# Fitting a nanobody to a mouse pyrin domain

A lone tyrosine stood out among the charged, polar and aliphatic side chains of a mostly helical binding site. That site belonged to our target, the pyrin domain of mouse interferon-activable protein 208.

The target sequence: MVNYYKQIVLLSGLEYMNDYNFRALKSLLNHDLKLTKNMQDDYDRIKIADLMEEKFPEDAGLSKLIEVCEDIPELAARVDILRKEMEK

The starting nanobody: EVQLVESGGGLVQPGGSLTLSCAASGFTISDYLMAWYRQAPGKKRELVAFINDVDDIIYMDSVKGRFTISRDNAKNSVYLQMNSLRAEDTAVYYCAARPSGTPGRSWGQGTLVTVSS

Backbone model:
């Protein structure tokens, strides 16, 4: 049921973010995911991964996550790991 | 035609304060995520702070507690209040918008902030 790219987004990406960086990520994805204020406040990492799978085909969700993480200096090491996972 | 014009930079002593402004034209800032970035000599451009279209505000760790981002929708402008400035804050500061449904960011000329004794 869970596709390969959703697992990478969730388990290698979102789960490694502290709560503040996860809030930053949701705020940066607001336009891409059409997040209302309530969704941004309430959606946890699993729900965001589900929404990314719904909105982005194939590996596009992982590519978007990498793009957003490049903007956040604290997540720079995570970017390298996500790129390696995407290459597989 | 979309334009973002940064202003308010200058030379300031450590511990000082400065307010940067970003005037937008060609679009309504309240519909977008508005961000401040900075680029120090020899370094990559980095995110500093942003405010999204539902007024969620995020600061990077390096500026938390010292900088305040705000938005004035009537003036279609974004501001960055910088307090307790340090030499490491020396950089060219850029304003950016993340347009809905269109990838990419446009960069203006920026405004230089120099923090020096």
């Amino acid at each position: 049921m869970v596709n390969y790219y959703k697992q990478i987004v969730l388990l290698s990406g979102l789960e490694y973010m502290n709560d503040y960086n996860f809030r930053a990520l949701k705020s940066l994805l607001n336009h891409d995911l059409k997040l209302t204020k309530n969704m941004q406040d309430d959606y946890d990492r699993i729900k965001i991964a589900d929404l990314m799978e719904e909105k982005f085909p194939e590996d596009a969700g992982l590519s978007k996550l990498i793009e957003v993480c490049e903007d956040i200096p604290e997540l720079a090491a995570r970017v390298d790991i996500l790129r390696k996972e995407m290459e597989k | 035609e979309v334009q973002l014009v940064e202003s308010g930079g200058g030379l300031v002593q450590p511990g000082g304060s400065l307010t940067l402004s970003c005037a937008a034209s060609g679009f309504t800032i309240s519909d977008y995520l508005m961000a401040w970035y900075r680029q120090a000599p020899g370094k990559k451009r980095e995110l500093v702070a942003f405010i999204n279209d539902v007024d969620d505000i995020i600061y990077m760790d390096s500026v938390k507690g010292r900088f305040t981002i705000s938005r004035d929708n009537a003036k279609n402008s974004v501001y960055l209040q910088m307090n307790s400035l340090r030499a490491e804050d020396t950089a060219v500061y850029y304003c950016a918008a993340r347009p809905s449904g269109t990838p990419g960011r446009s960069w203006g000329q920026g405004t230089l902030v120099t923090v020096s004794s």

Every structure was computed, and every verdict on binding was predicted from a modelled interface rather than measured. Residues were numbered sequentially along each chain, not by an antibody scheme.

At the start, the binder's CDR2 lay across target Tyr20, Arg23, Ala24 and Ser27, while its framework and CDR3 reached target Asp71. A script chose the replacements, and each mutant was compared with the best design so far, the incumbent.

## Mutant 1

Changing valine 54 to isoleucine in CDR2 left predicted affinity about the same. Both side chains rested against target Lys37, so the extra carbon apparently added little. Elsewhere, binder Leu47 gained a backbone hydrogen bond to target Asp71, while binder Asn52 lost its bond to target Gln40. The starting design stayed.

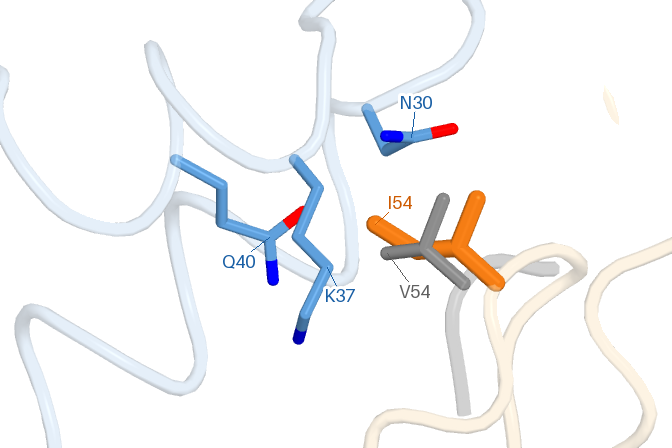
Valine 54 to isoleucine, with the old side chain in gray, the new one in orange, and target Asn30, Lys37 and Gln40 in blue. Each close-up shows one of several predicted models, with close polar atoms joined by dashes; the text goes by what most predictions agree on, which may be fewer bonds.

## Mutant 2

Aspartate 56 to asparagine, also in CDR2, made the modelled interaction far weaker and was dropped. The aspartate had formed a salt bridge with target Arg23 and hydrogen bonds with target Ser27 and Gln40. The mutant could not be placed reliably. Since asparagine has a similar shape but no charge, this particular arrangement may have depended on the salt bridge.

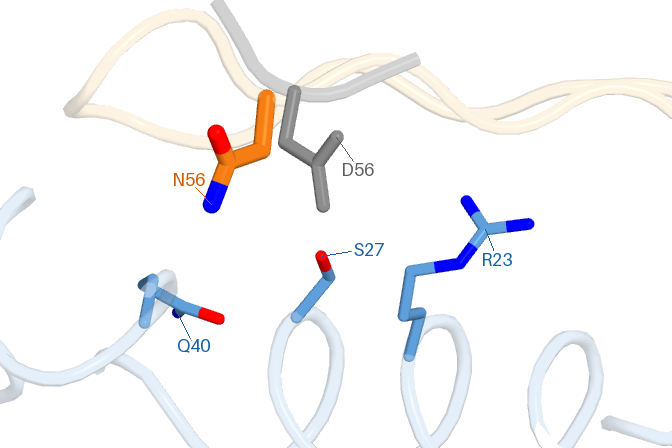
Aspartate 56 to asparagine, beside target Arg23, Ser27 and Gln40.

## Mutant 3

Leucine 33 to phenylalanine, aspartate 56 to threonine and isoleucine 58 to glycine came together, and the mutant far outperformed the incumbent in silico. In CDR1, Phe33 covered target Ser27 as well as Leu28, the leucine's partner. In CDR2, Thr56 traded the aspartate's salt bridge and hydrogen bonds for packing against target Arg23 and Gln40. Gly58 only grazed target Tyr20 and Arg23, where isoleucine had pressed against them and Ala24.

The binder shifted, bringing its framework Tyr37 and Arg45 against target Pro73. Less bulk at 58 and a broader ring at 33 may have allowed a better seating, but no single replacement could be credited. This mutant became the incumbent.

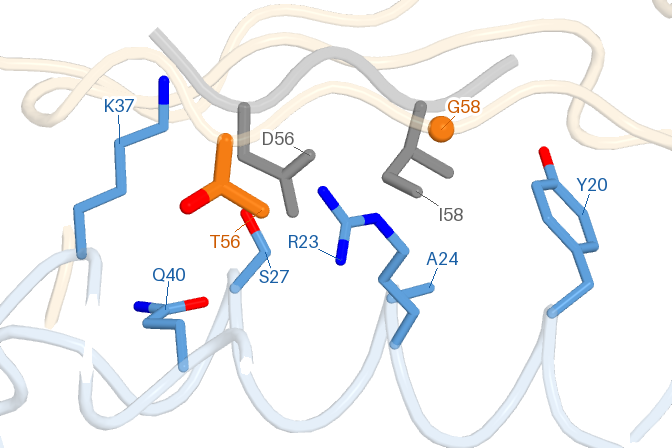
Aspartate 56 to threonine and isoleucine 58 to glycine, with target Tyr20, Arg23, Ala24 and Gln40.

## Mutant 4

Valine 54 to isoleucine, tried on the new background, made no appreciable difference in silico. Valine had leaned on target Lys37, whereas isoleucine leaned on target Asn30 and hydrogen-bonded to that lysine through its own backbone. Even with a new salt bridge from binder Lys44 to target Glu74, the mutant did not displace the incumbent.

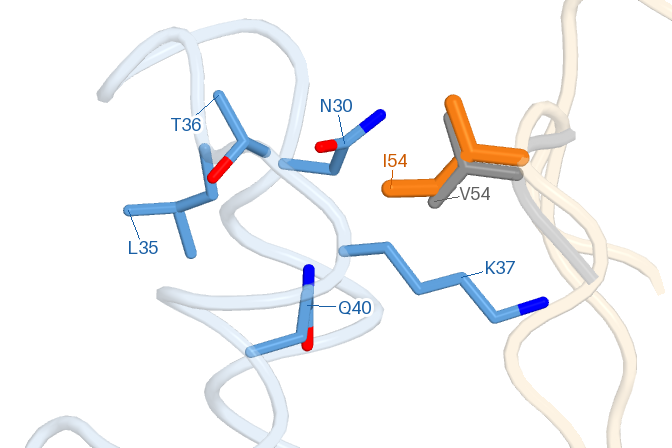
Valine 54 to isoleucine, among target Asn30, Leu35, Thr36, Lys37 and Gln40.

## Mutant 5

With aspartate 55 to tyrosine, tyrosine 59 to valine and serine 100 to leucine, predicted affinity was far lower. In the incumbent's CDR2, the Asp55 backbone had bonded to target Lys37 and Tyr59 had brushed target Tyr20. In CDR3, Ser100 had sat against target His31. No dependable complex emerged to show which replacement was responsible, and all were discarded.

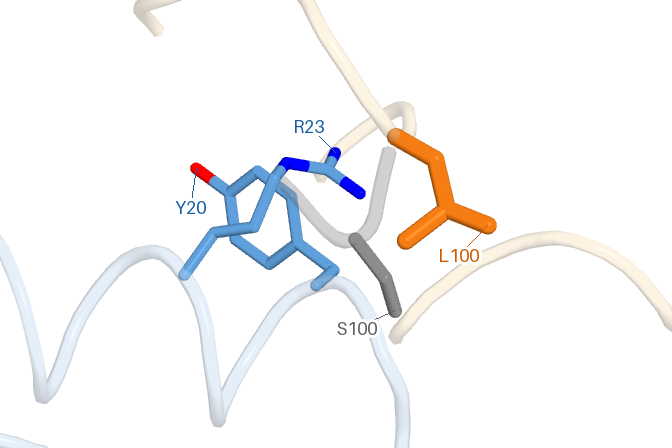
Serine 100 to leucine, with target Tyr20 and Arg23 and the old binder overlaid on the new pose.

## Mutant 6

Phenylalanine 33 to leucine, threonine 56 to aspartate and glycine 58 to leucine underperformed heavily in silico and were not kept. Binder Phe33 had contacted target Ser27 and Leu28, Thr56 had met target Arg23 and Gln40, and Gly58 had skimmed the surface. The mutant had no trustworthy binding mode, although it differed from the starting design only in having leucine rather than isoleucine at 58. That suggested side-chain shape mattered there.

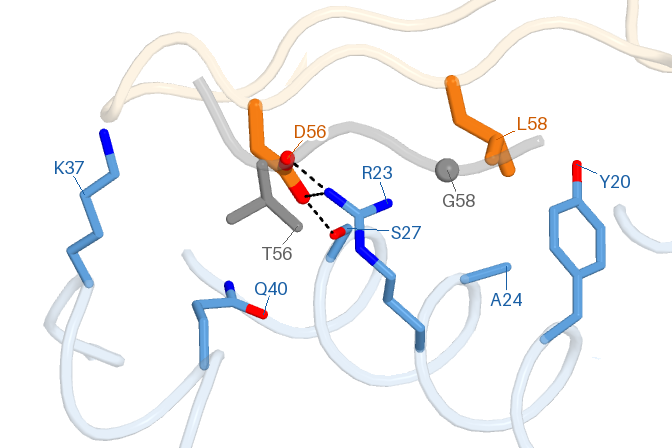
Threonine 56 to aspartate and glycine 58 to leucine, with target Tyr20, Arg23, Ala24 and Gln40.

## Mutant 7

The modelled interaction became much weaker on changing asparagine 52 to glutamine. This CDR2 asparagine had nestled against target Ser27 and hydrogen-bonded to its backbone. Glutamine carries the same amide one carbon farther out, plausibly too far for that fit, though the mutant's placement was too uncertain to confirm it. Asparagine stayed.

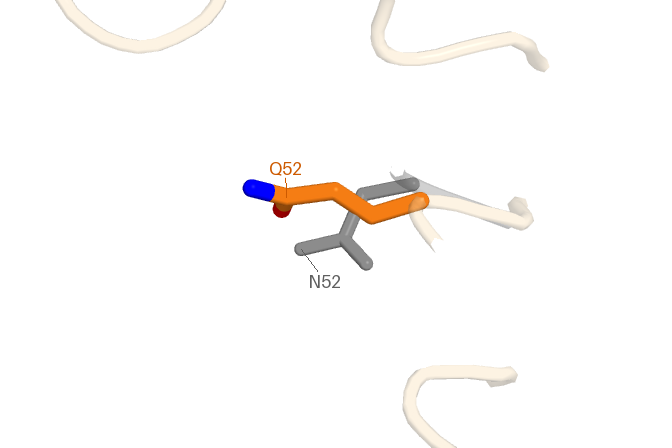
Asparagine 52 to glutamine, with the old binder superimposed on the new pose.

## Mutant 8

Glycine 58 to leucine, on its own, lowered predicted affinity sharply. Glycine had made only glancing contact with target Tyr20 and Arg23, and with leucine the model found no convincing arrangement. Isoleucine had fitted here in the starting pose, so the shifted pose probably left less room, or leucine's branching suited the spot poorly. The incumbent kept its glycine.

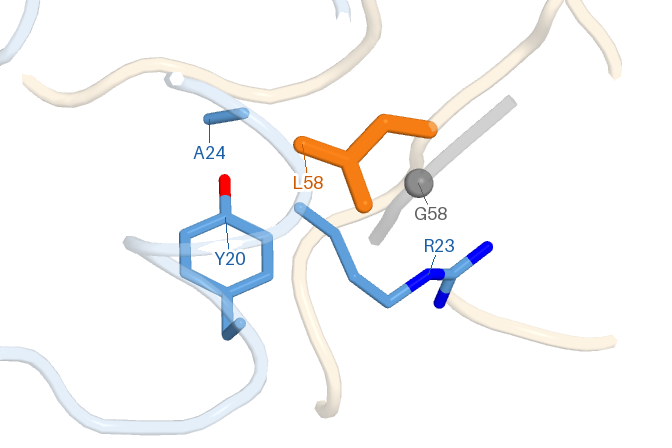
Glycine 58 to leucine, facing target Tyr20, Arg23 and Ala24.

## Mutant 9

Arginine 105 to histidine, in CDR3, performed on a par with the incumbent in silico. Arginine had lain against target Asp71 and formed a salt bridge with it, while histidine offered a hydrogen bond instead. A polar partner for that carboxylate seemed sufficient here, but the replacement was not adopted.

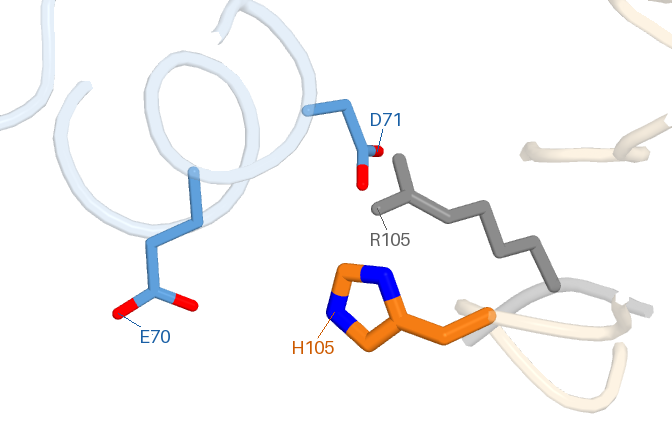
Arginine 105 to histidine, near target Glu70 and Asp71.

## Mutant 10

Phenylalanine 50 to tyrosine probably weakened the modelled interaction and was left behind. The original CDR2 ring had spanned target Tyr20, Arg23, Ala24 and Ser27. Tyrosine no longer reached the arginine, and binder Asn52 stopped packing against target Ser27, though it gained a bond to target Gln40. The added hydroxyl may have disturbed a close fit.

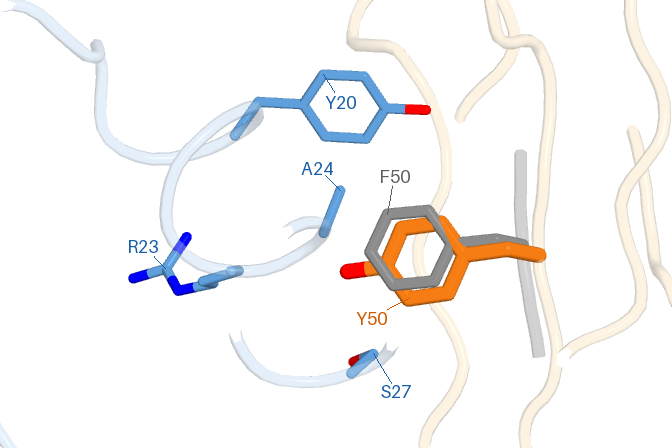
Phenylalanine 50 to tyrosine, with target Tyr20, Arg23, Ala24 and Ser27.

## Mutant 11

Predicted affinity hardly moved with proline 103 to asparagine in CDR3. Proline had rested on target Glu67, which asparagine scarcely reached. New backbone hydrogen bonds, from binder Gly101 to target Lys64 and from binder Thr102 to target Glu67, may have offset the losses. The incumbent stood.

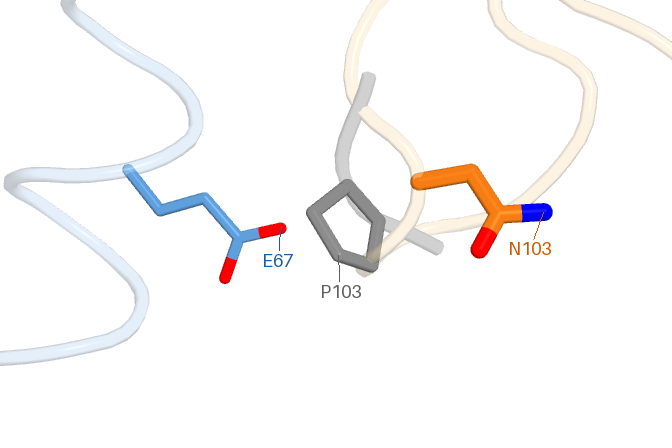
Proline 103 to asparagine, beside target Glu67.

## Mutant 12

Proline 103 to arginine also left the modelled interaction essentially unchanged. Despite its positive charge, arginine formed no salt bridge with target Glu67 and only brushed the residue that proline had lain against. This position appeared tolerant, and proline was retained.

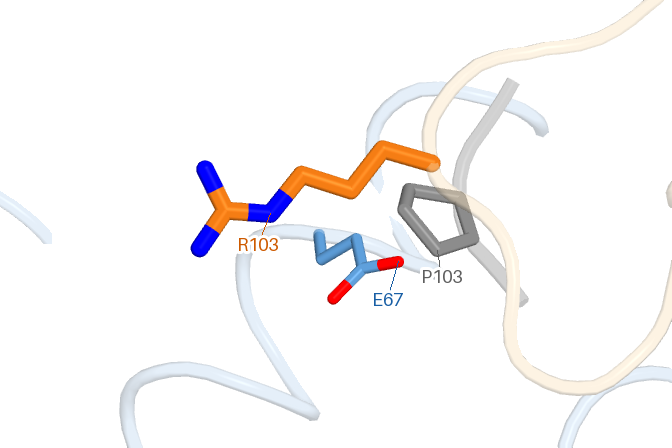
Proline 103 to arginine, beside target Glu67.

## Mutant 13

Combining asparagine 52 to leucine, threonine 56 to glutamate and proline 103 to tyrosine gave far lower predicted affinity. Binder Leu52 touched target Ser27 and Asn30 but lacked asparagine's bond to the target backbone. Binder Glu56 left target Arg23 for a salt bridge with Lys37, which also brought it near the negative charge of target Asp41. Binder Tyr103 lost target Glu67 and found no steady partner.

The missing hydrogen bond and the charge repulsion were both plausible causes, though neither was isolated. Nothing was carried forward.

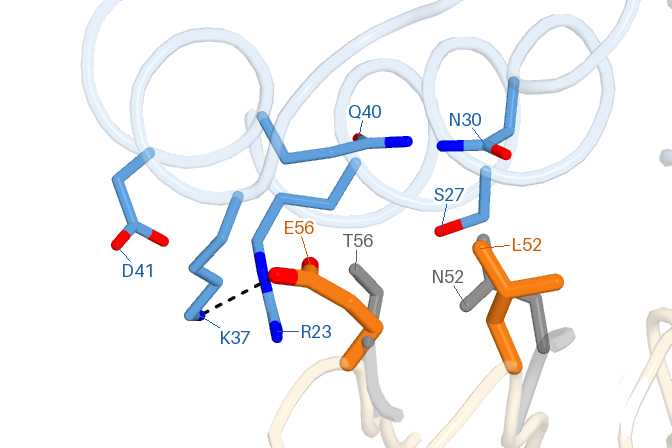
Threonine 56 to glutamate and asparagine 52 to leucine, with target Ser27, Asn30, Lys37, Gln40 and Asp41.

## Mutant 14

Aspartate 31 to asparagine, in CDR1, raised predicted affinity, and this mutant became the incumbent. Aspartate had made no stable contact, and asparagine only grazed target His31, while binder Asn52 gained a hydrogen bond to target Gln40. The direct contacts did little to explain the gain, which may have been an indirect effect of removing a charge.

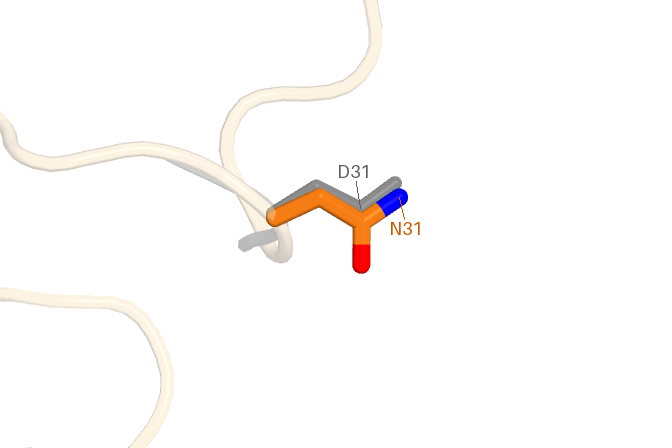
Aspartate 31 to asparagine, with no target residue close enough to be drawn.

## Mutant 15

A mutant carrying phenylalanine 33 to isoleucine, phenylalanine 50 to valine and arginine 98 to tryptophan underperformed by a wide margin in silico. The pose shifted, with binder Ile33 leaving target Ser27 for Asn30 and His31, and binder Val50 losing target Tyr20 and Arg23. In CDR3, Arg98 had formed salt bridges with target Glu67 and Asp71, despite the like charge of target Lys64 nearby. Tryptophan simply lay against target Leu28.

Losing the phenyl rings, the salt bridges or both could have accounted for the drop. The incumbent remained.

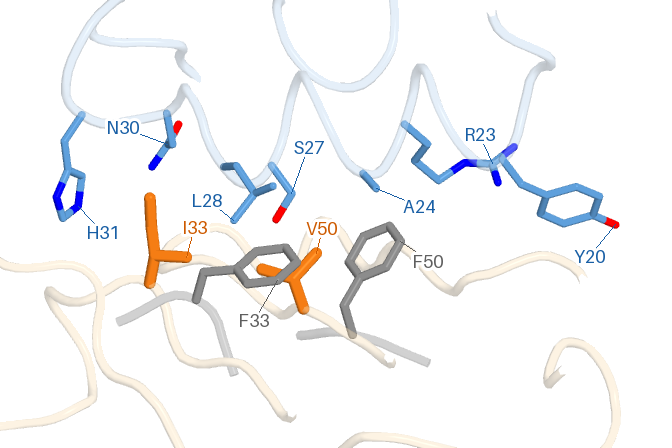
Phenylalanine 50 to valine and phenylalanine 33 to isoleucine, with target Tyr20, Arg23, Ser27, Leu28 and His31.

## Mutant 16

The modelled interaction got slightly stronger with aspartate 53 to threonine in CDR2, and the replacement was kept. Aspartate had hydrogen-bonded to target Asn30 and His31, whereas threonine held only Asn30. The contacts therefore did not explain the small gain, although a neutral hydroxyl may have cost less to pull out of water than a carboxylate.

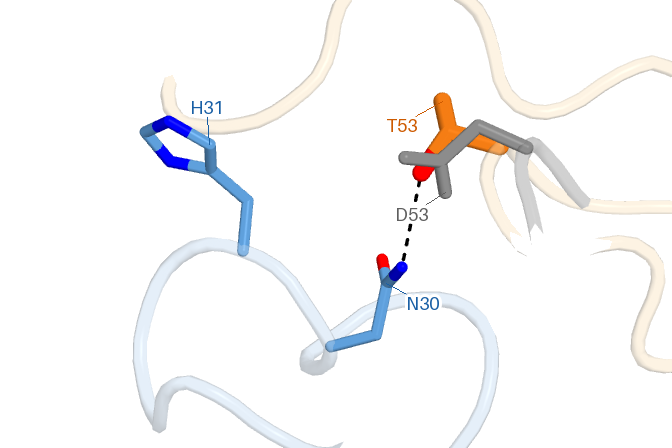
Aspartate 53 to threonine, next to target Asn30 and His31.

## Mutant 17

Phenylalanine 33 to methionine, aspartate 55 to phenylalanine and threonine 56 to arginine together made predicted affinity much lower and were rejected. Binder Phe33 had covered target Ser27 and Leu28, Asp55 had lightly touched target Lys37, and Thr56 had hydrogen-bonded to target Gln40. The mutant had no reliable placement. A long cation near target Arg23 and Lys37 may have been unfavorable, but its effect could not be separated from the others.

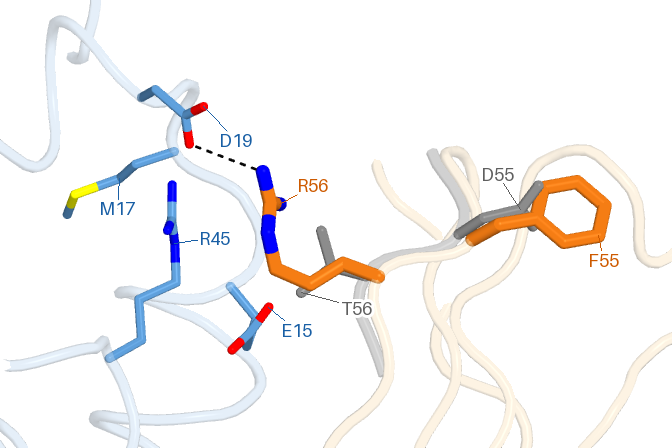
Threonine 56 to arginine and aspartate 55 to phenylalanine, with target Glu15, Met17, Asp19 and Arg45 and the old binder overlaid on the new pose.

## What the target asked of a binder

The best design overall was mutant 16, which far outperformed the start in silico. It carried leucine 33 to phenylalanine, aspartate 56 to threonine and isoleucine 58 to glycine, followed by aspartate 31 to asparagine and aspartate 53 to threonine.

Its sequence: EVQLVESGGGLVQPGGSLTLSCAASGFTISNYFMAWYRQAPGKKRELVAFINTVDTIGYMDSVKGRFTISRDNAKNSVYLQMNSLRAEDTAVYYCAARPSGTPGRSWGQGTLVTVSS

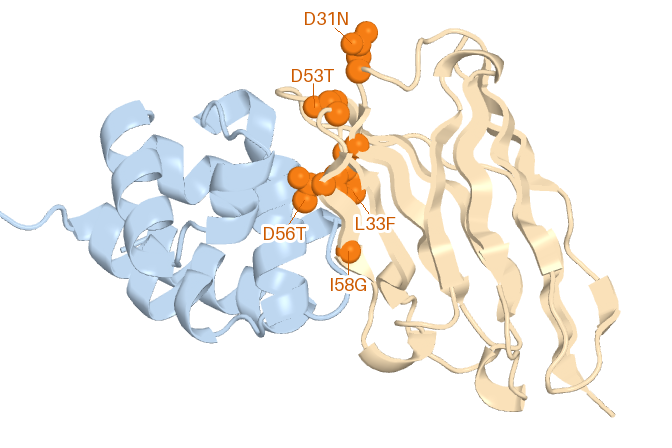
The final complex, with the target in pale blue, the binder in pale orange, and side chains that differ from the start as orange spheres.

In this confidently modelled interface, the predictions favored an aromatic core, with binder Phe33 and Phe50 covering the target helix from Tyr20 to Leu28. They favored compact side chains around it: Asn52 bonding to the target Ser27 backbone, Thr53 to target Asn30 and Thr56 to target Gln40, with glycine at 58. Binder Phe33, Thr56 and Gly58 earned their gain as a set. Near target His31, neutral residues were preferred to aspartate, plainly at binder position 31 and slightly at 53.

The framework contributed too, with Leu47 and Met60 against target Tyr20, and Tyr37 against target Pro73. In CDR3, Arg98 paired with target Glu67 and Asp71, and Arg105 also met that aspartate. Histidine at 105, isoleucine at 54, and asparagine or arginine at 103 were tolerated without predicted benefit.

On this pose, the predictions argued against glutamine at binder position 52, leucine at 58 and probably tyrosine at 50. Combinations that removed the core rings or put a charge at 56 also fared poorly, though individual blame was uncertain. Overall, they favored flat rings against the target helix, bordered by short, neutral hydrogen-bonding side chains.